User: A tryptophan in a loop stands out at the site this minibinder covers on an abasic site processing protein from Betaproteobacteria.

The target is: MCGRYDLSESPAAIRAHFNVPSVAPFSPSHDVRPTEHAPIIRINPLSMKRESTVARWGLVPSWAKDLKFGARCINARIETLASVAAYRAAYRNRRCLVPASAFFEWSGPSGRRTKWRIRPWDQPLFGLAGLWERWIDPHSGQPVETYAIVTTPANGTLADLHDRMPVIVTPGRYEDWLDPSCMQVNFFVPVDEAGLKIELG

The starting binder, 76 residues long, is: RKVELDLKDVGDDYLDYYPSYEDLLEFYEIIYAYLKEFPEKHKSHLEGIEKNDELTDGEKDFLKKLFSVAYKKIQQ

A model of the two together, with the target as the first chain:
């Protein structure tokens, strides 16, 4: 599963690559972890325009009564996201892109794992498929926006390292992925292994 | 410890909601791990599921069943 990624590109680079009017300040990080806040790209539900916003990694379903339930909801599997109660509504209505510079996977035996940094060739910045949710904390009444990363079975050489990989959305497909009326399934085809750079990380 | 889900406890209608047992088990493990740490939150989650406006009645019933099965197993 994808539990760590790198977002070392600047707000200006994110703004330009994803064609959004602004990106709120954030600290670039070589190690974004679950429960941390990071930029996502979505269609604003009021203006219907593409925007960048900051959300917490770990999707909290609307029926949950505790923020901590979301700590376990960091990845939405392609096989189940359309049906699972945690993700189904977000898949239909609340898709996002997760800006990333690379993602990480570990291989090898417990206690001696090797860390791998993985990214598309010649793409310093790319978008992972994501789902987001606006959850209202039942005790405080305050909204919390959260996200999960969509995953698919790994293929090729990456399958030797780990059985899952995040879904990488190509730039020509950003608009369709973000559009809730688009139900095309070809977003879930893994990136060809020849298109990924895998290095010690 | 890895958790098993007895199909006897959930019945055969899980295929209305999940493509396979393995997919059901993945989400059940999330529920079980959460309730193992926070068993006192079981009842409030059943209430939140029942009041949710994005779930169908069948989805509510099945999700509440998963929470109840996990909670019962933790109490053993």
């Amino acid at each position: 599963m994808c539990g760590r990624y790198d977002l070392s590109e600047s707000p200006a680079a994110i703004r330009a690559h994803f064609n959004v009017p602004s990106v709120a300040p954030f600290s670039p990080s070589h190690d974004v972890r679950p429960t941390e806040h990071a930029p996502i790209i979505r269609i604003n539900p009021l203006s219907m325009k593409r925007e960048s916003t900051v959300a917490r990694w770990g999707l909290v379903p609307s029926w949950a009564k505790d923020l901590k339930f979301g700590a376990r909801c960091i990845n939405a599997r392609i096989e189940t996201l359309a049906s699972v109660a945690a993700y189904r509504a977000a898949y239909r209505n609340r898709r996002c892109l997760v800006p990333a510079s690379a993602f990480f996977e570990w291989s090898g035996p417990s206690g001696r794992r090797t860390k791998w940094r993985i990214r598309p060739w010649d793409q310093p910045l790319f978008g992972l498929a994501g789902l987001w949710e606006r959850w209202i904390d039942p005790h405080s009444g305050q909204p919390v926006e959260t996200y999960a990363i969509v995953t698919t079975p790994a293929n090729g050489t990456l399958a030797d390292l780990h059985d899952r990989m995040p879904v990488i959305v190509t730039p020509g497909r950003y608009e369709d992925w973000l559009d809730p009326s688009c139900m095309q399934v070809n977003f879930f085809v893994p990136v060809d292994e020849a298109g990924l750079k895998i290095e010690l990380g | 410890r890895k958790v098993e889900l007895d199909l006897k406890d959930v019945g055969d209608d899980y295929l209305d909601y999940y493509p396979s047992y393995e997919d059901l088990l993945e989400f059940y493990e999330i529920i079980y791990a959460y309730l193992k740490e926070f068993p006192e939150k079981h009842k409030s989650h059943l209430e939140g599921i029942e009041k949710n406006d994005e779930l169908t009645d069948g989805e509510k019933d099945f999700l509440k069943k998963l929470f109840s099965v996990a909670y019962k197993k933790i109490q053993q």

How do they fit together?

Model: That tryptophan, target W63, meets binder F27, H45, I49, N52, L63 and F67. Nearby, acidic binder side chains pair with target R72, R77 and R88. The structures are computed, and each mutation's effect is inferred from how a model rates the interface, with nothing measured. Each variant is built on the best design so far, called the reference, and compared with it.

User: What does H45F do in the binder?

Model: H45, in helix 2, rests against target W63, A64 and K65 and hydrogen-bonds to the K65 backbone. With phenylalanine, predicted affinity is lower. The new ring keeps those neighbours and reaches target D66 and F69, but it cannot form the hydrogen bond, which may matter more than the added contact.

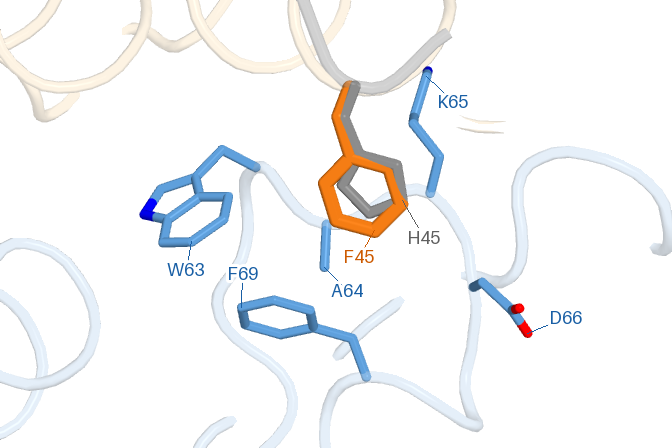
H45F beside target W63, K65 and F69, with the old side chain gray, the new one orange and target residues blue. Throughout, dashed lines are the polar contacts of just the one model drawn; the text follows the consensus of the predictions, so the two can differ.

User: What about D23S, K41M and H45I together?

Model: Besides the H45 contacts, this involves D23, which pairs with target R77 and touches T80, and K41, which grazes target D66 and H139. The predicted effect is strongly negative. No reliable bound arrangement emerges, and the loss cannot be assigned to any one mutation.

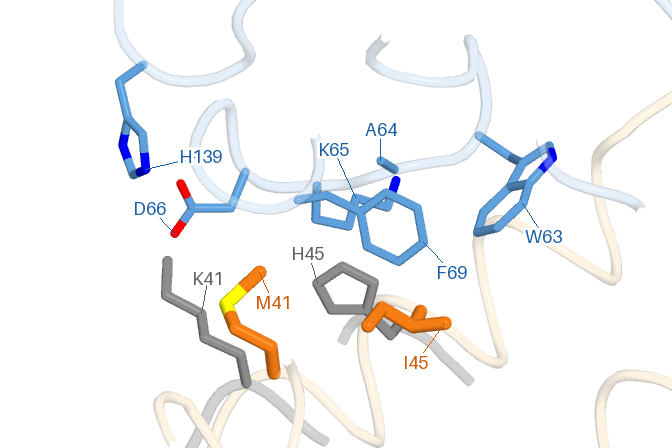
H45I and K41M near target W63, K65, D66 and H139.

User: And Y34F?

Model: Y34, in helix 1, lies against target D66, K68 and F69 and hydrogen-bonds to D66. Removing its hydroxyl lowers predicted affinity. The ring keeps its neighbours, but the bond disappears and binder H45 loses touch with target W63. A new salt bridge from binder K41 to target D66 apparently fails to compensate.

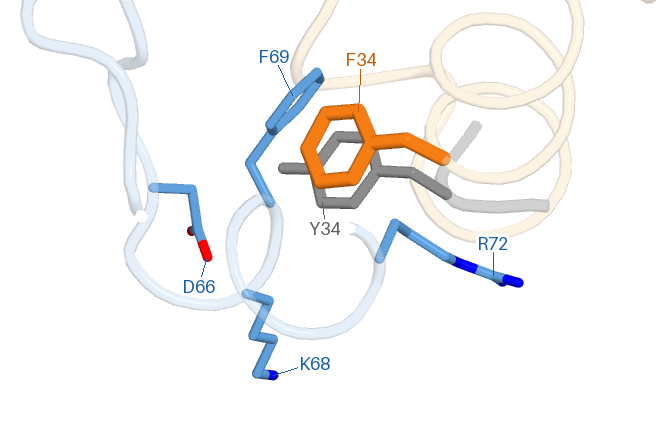
Y34F beside target D66, K68 and F69.

User: How does H45Q fare?

Model: The histidine combines its bond to the target K65 backbone with packing against W63, A64 and K65. Predicted affinity is lower with glutamine. Q45 keeps the bond and the K65 contact but leaves W63 and A64, while binder K41 and E54 gain links to target D66 and S62, respectively. Taken with H45F, this suggests that the position needs both ring packing and a hydrogen bond.

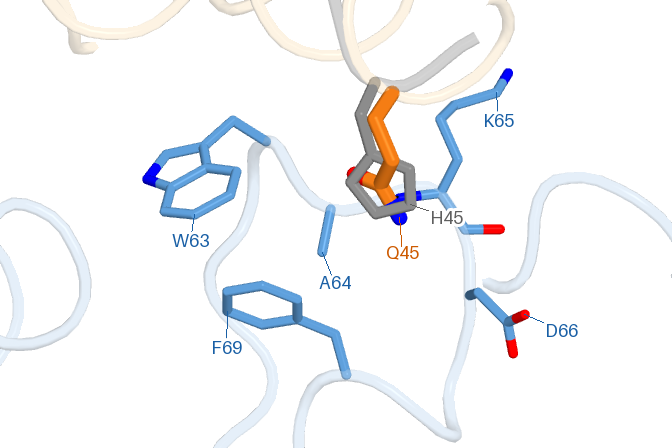
H45Q beside target W63, A64 and K65.

User: What does K41M do alone?

Model: K41, in helix 2, only skims target D66 and H139. The predicted effect is positive, and this variant becomes the reference. Methionine settles against target K65, plausibly because an uncharged chain can lie along a lysine's hydrocarbon stem without repulsion.

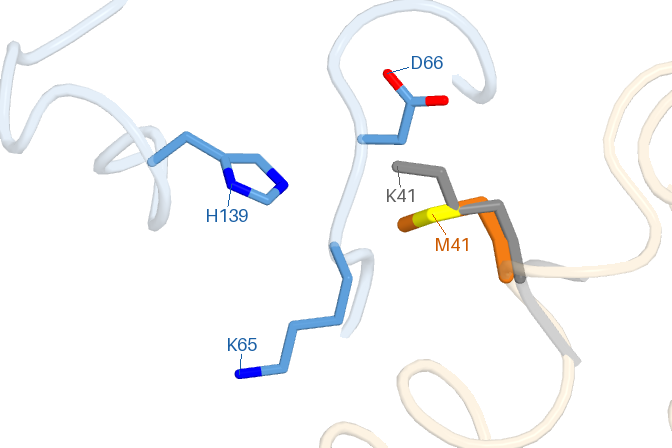
K41M near target K65, D66 and H139.

User: What happens with E26D and S68K?

Model: E26, in helix 1, forms a salt bridge with target R77, while S68, in helix 3, has no consistent target partner. Predicted affinity is higher, so both mutations carry forward. D26 keeps the bridge with a shorter side chain, and K68 also lacks a consistent partner. The contacts do not explain the gain or show which mutation supplies it.

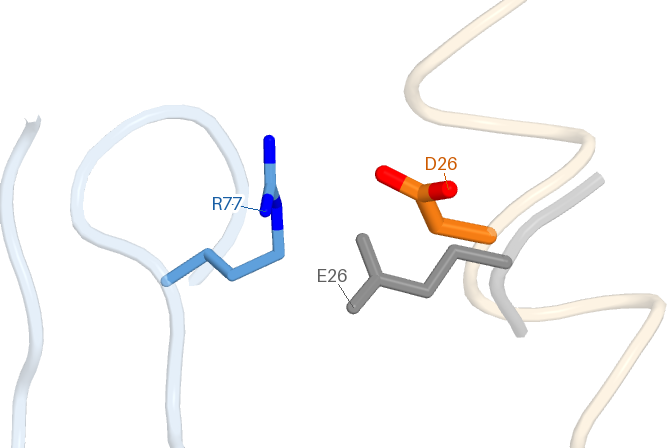
E26D beside target R77.

User: And D23Y with E37W?

Model: In the reference, D23 touches target T80 and E37 pairs with target R72, both from helix 1. Predicted affinity is far lower, and the binder's placement becomes uncertain. Swapping acids for bulky rings near an arginine-rich surface may cost both attraction and fit, though neither mutation is isolated.

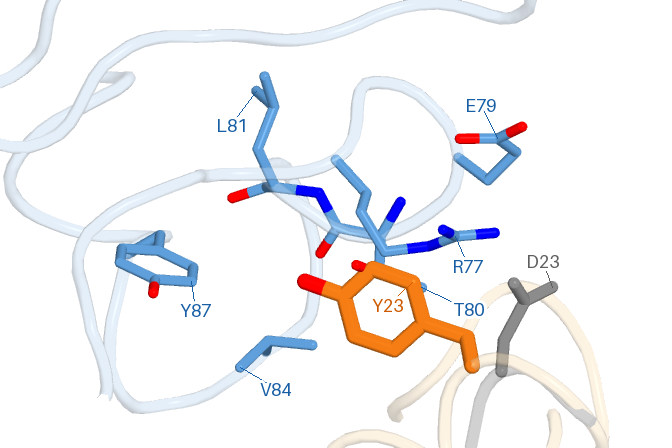
D23Y laid onto the reference pose, near target R77, T80 and V84.

User: What about Y18A with Y34F?

Model: Y18, in a loop, leans on target V84, and Y34 bonds to target D66 while touching K68 and F69. The pair has a large negative predicted effect. A18 makes no lasting contact, F34 lacks the hydrogen bond, and binder Y17 loses its backbone bond to target S83, although binder I31 now meets target F69. The drop exceeds that of Y34F alone, hinting that Y18 contributes, but the reference has changed too.

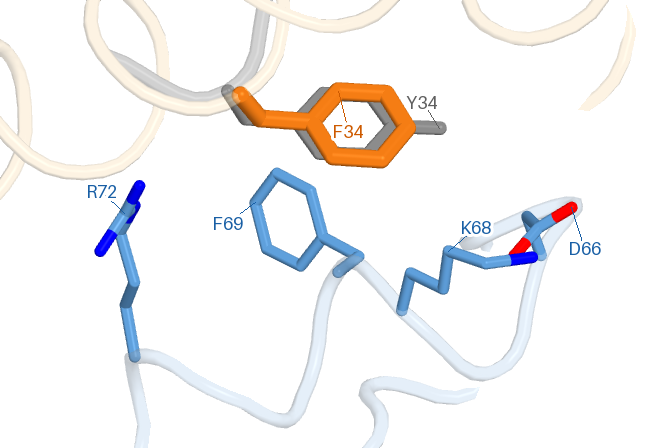
Y34F near target D66, K68, F69 and R72.

User: What is the effect of S44E?

Model: S44, in helix 2, sits against target K65. Predicted affinity is essentially unchanged, so the reference stays. Glutamate touches the same lysine without forming a salt bridge, which may be why the opposite charge brings no benefit.

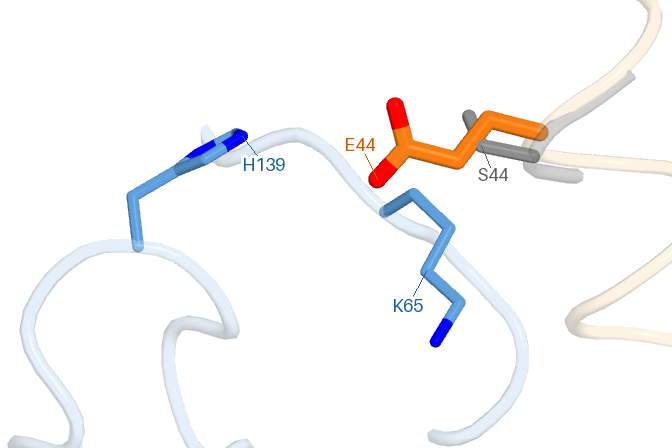
S44E near target K65 and H139.

User: How about D26N, I31F and E37L?

Model: D26 and E37 form salt bridges with target R77 and R72, respectively, and I31 brushes target F69. This variant has much lower predicted affinity, with no dependable bound structure. Neutralizing both acids is a plausible cause, but crowding by the new ring could also contribute.

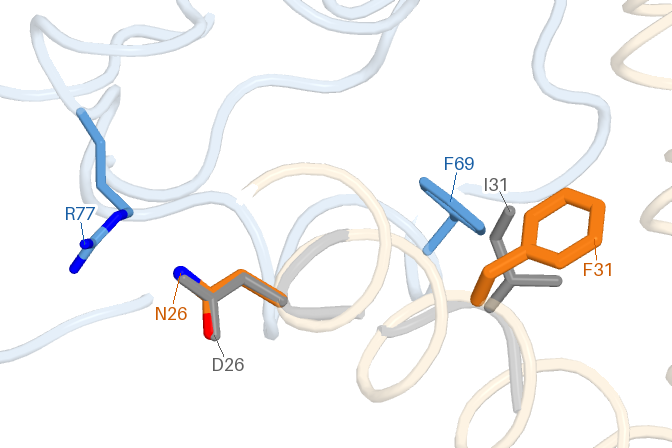
D26N and I31F laid onto the reference pose, beside target R77 and F69.

User: And Y17T, H45V and G48Y?

Model: The Y17 backbone bonds to target S83, H45 holds the target stretch from W63 to K65, and G48 lightly touches target W63 and K65. The predicted effect is sharply negative, and the new contacts are too uncertain to read. Valine cannot reproduce histidine's hydrogen bond, and tyrosine may not fit in glycine's space, but the causes cannot be separated.

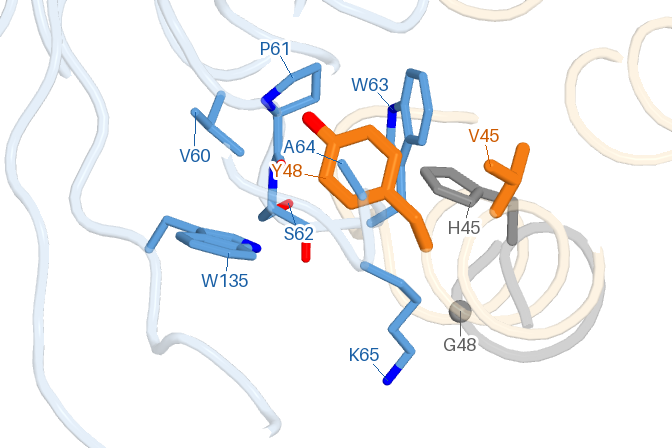
H45V and G48Y laid onto the reference pose, near target S62, W63 and K65.

User: What do F27N and L55F do?

Model: F27, in helix 1, contacts target W63, V84 and A86, while L55, in a loop, contacts target W63 and A85. Together the mutations give higher predicted affinity, and both enter the reference. N27 retains only V84, whereas F55 covers W63 and A85 and extends to target R88. Binder D23 and D26 gain hydrogen bonds to target S83 and T80, respectively, as binder residues 17 to 19 lose contacts. Perhaps the new ring makes up for the old one while helix 1 settles differently, but the credit belongs to the pair.

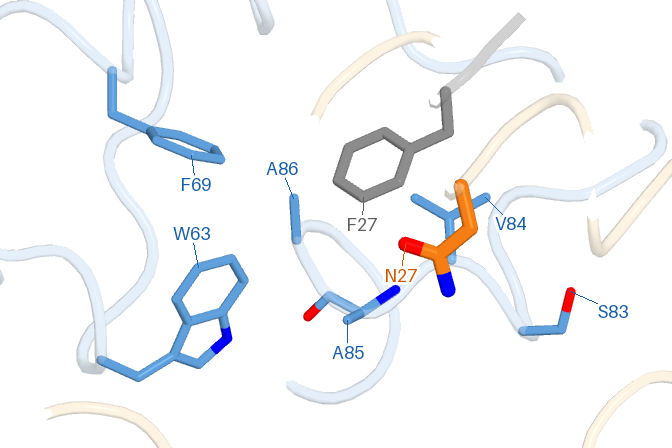
F27N near target W63, V84, A85 and A86.

User: What about S44E with H45M?

Model: S44 touches target K65, and H45 now reaches target F69 as well as its usual partners. Predicted affinity comes out far lower, with no trustworthy placement of the binder. Since S44E alone is neutral in an earlier reference, losing histidine's ring and hydrogen bond is the likelier cause.

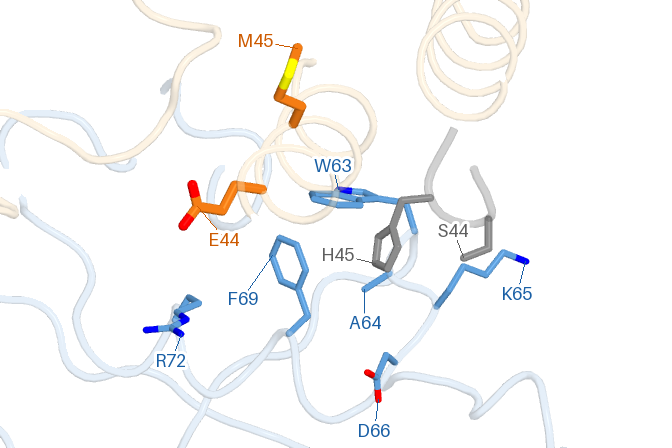
H45M and S44E laid onto the reference pose, near target W63, K65 and F69.

User: How do D23S, A33N and D57E fare?

Model: D23 touches target T80 and hydrogen-bonds to S83. A33 rests on target R72 and bonds to it through the backbone, while D57, in helix 3, has no regular target partner. The predicted effect is positive, and all three carry forward. S23 and N33 preserve those hydrogen bonds, and E57 remains unpartnered. Binder P19, E22 and M41 gain contacts with target S83, T80 and D66, respectively, suggesting a closer overall fit that no single mutation can claim.

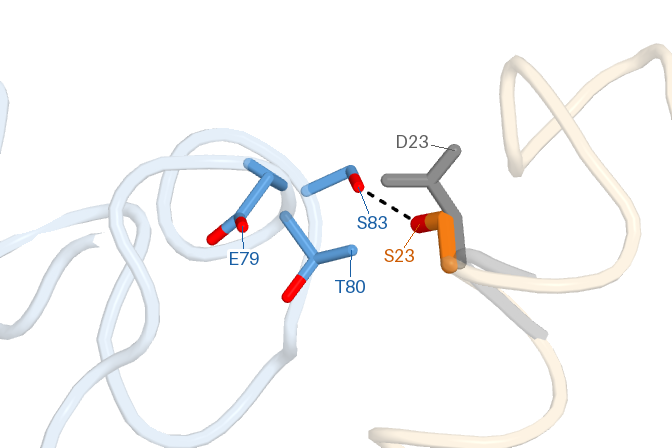
D23S beside target E79, T80 and S83.

User: And F38S with S44E?

Model: F38, in a loop, lies against target K68, and S44 against target K65. The predicted effect is about neutral, leaving the reference in place. S38 hardly reaches K68, while E44 adds a hydrogen bond to target H139. These changes may cancel, or each may matter little.

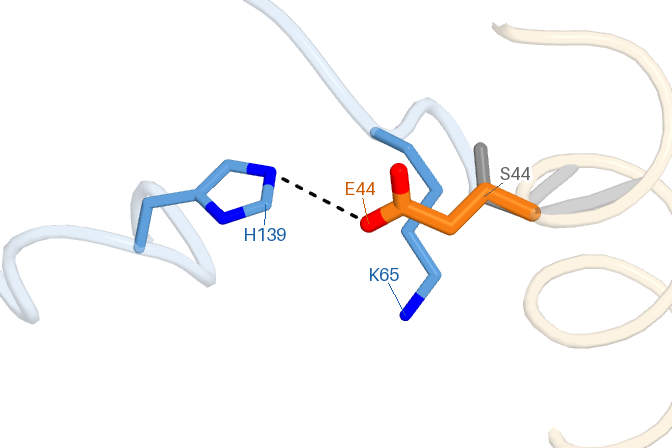
S44E beside target K65 and H139.

User: What about Y14W with S44E?

Model: Y14, in a loop, has no persistent contact with the target, and S44 touches target K65. Predicted affinity stays about level, and neither mutation is kept. W14 finds no partner either. E44 bonds to target H139, but binder S23 loses its bond to target S83, possibly an even trade.

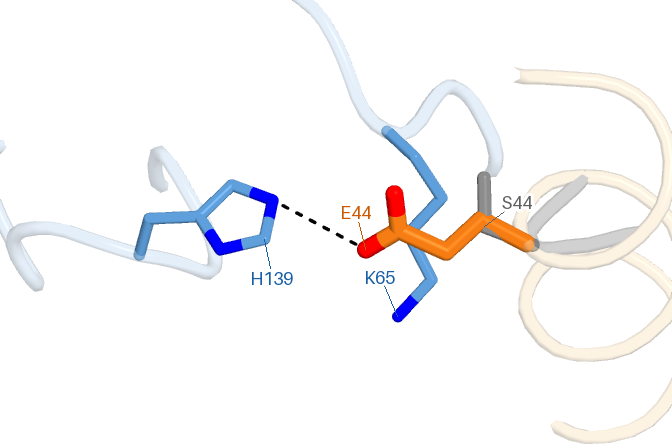
S44E with target K65 and H139.

User: Which design is best overall?

Model: It carries D23S, E26D, F27N, A33N, K41M, L55F, D57E and S68K. Its predicted affinity is far higher than the starting binder's, and its interface is modelled with confidence.

Its sequence is: RKVELDLKDVGDDYLDYYPSYESLLDNYEIIYNYLKEFPEMHKSHLEGIEKNDEFTEGEKDFLKKLFKVAYKKIQQ

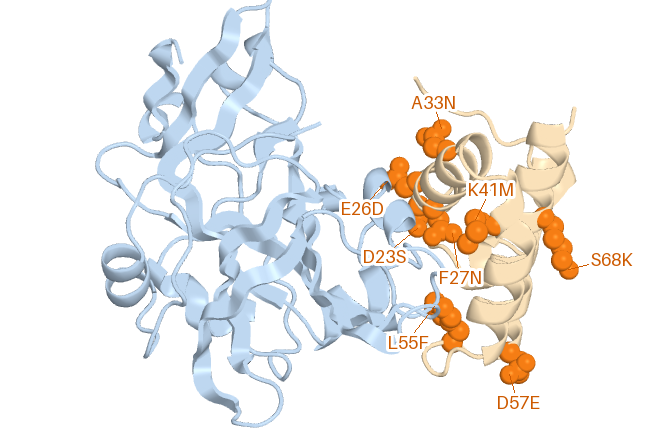
The final complex, with the target pale blue, the binder pale orange and side chains that differ from the start as orange spheres.

User: What does this target want from a binder?

Model: The predictions favor surrounding target W63 with binder H45, I49, F55, L63 and F67, a largely nonpolar set. The clearest preferences are for rings that also hydrogen-bond: histidine at binder position 45 for the target K65 backbone, and tyrosine at 34 for target D66. At 41, methionine is preferred to lysine beside target K65.

The favored design also meets the target's arginines with acids, placing binder E22 and D26 at R77, E37 at R72 and E59 at R88. Small polar residues suit binder positions 23 and 27, bonding to target S83 and the A85 backbone, although both arrive alongside other mutations.

The predictions argue against replacing binder H45 or removing the Y34 hydroxyl. On the less direct evidence of combined mutations, they also discourage shrinking Y18, stripping the charges from 26 and 37, or putting bulky rings at 23, 31, 37 and 48.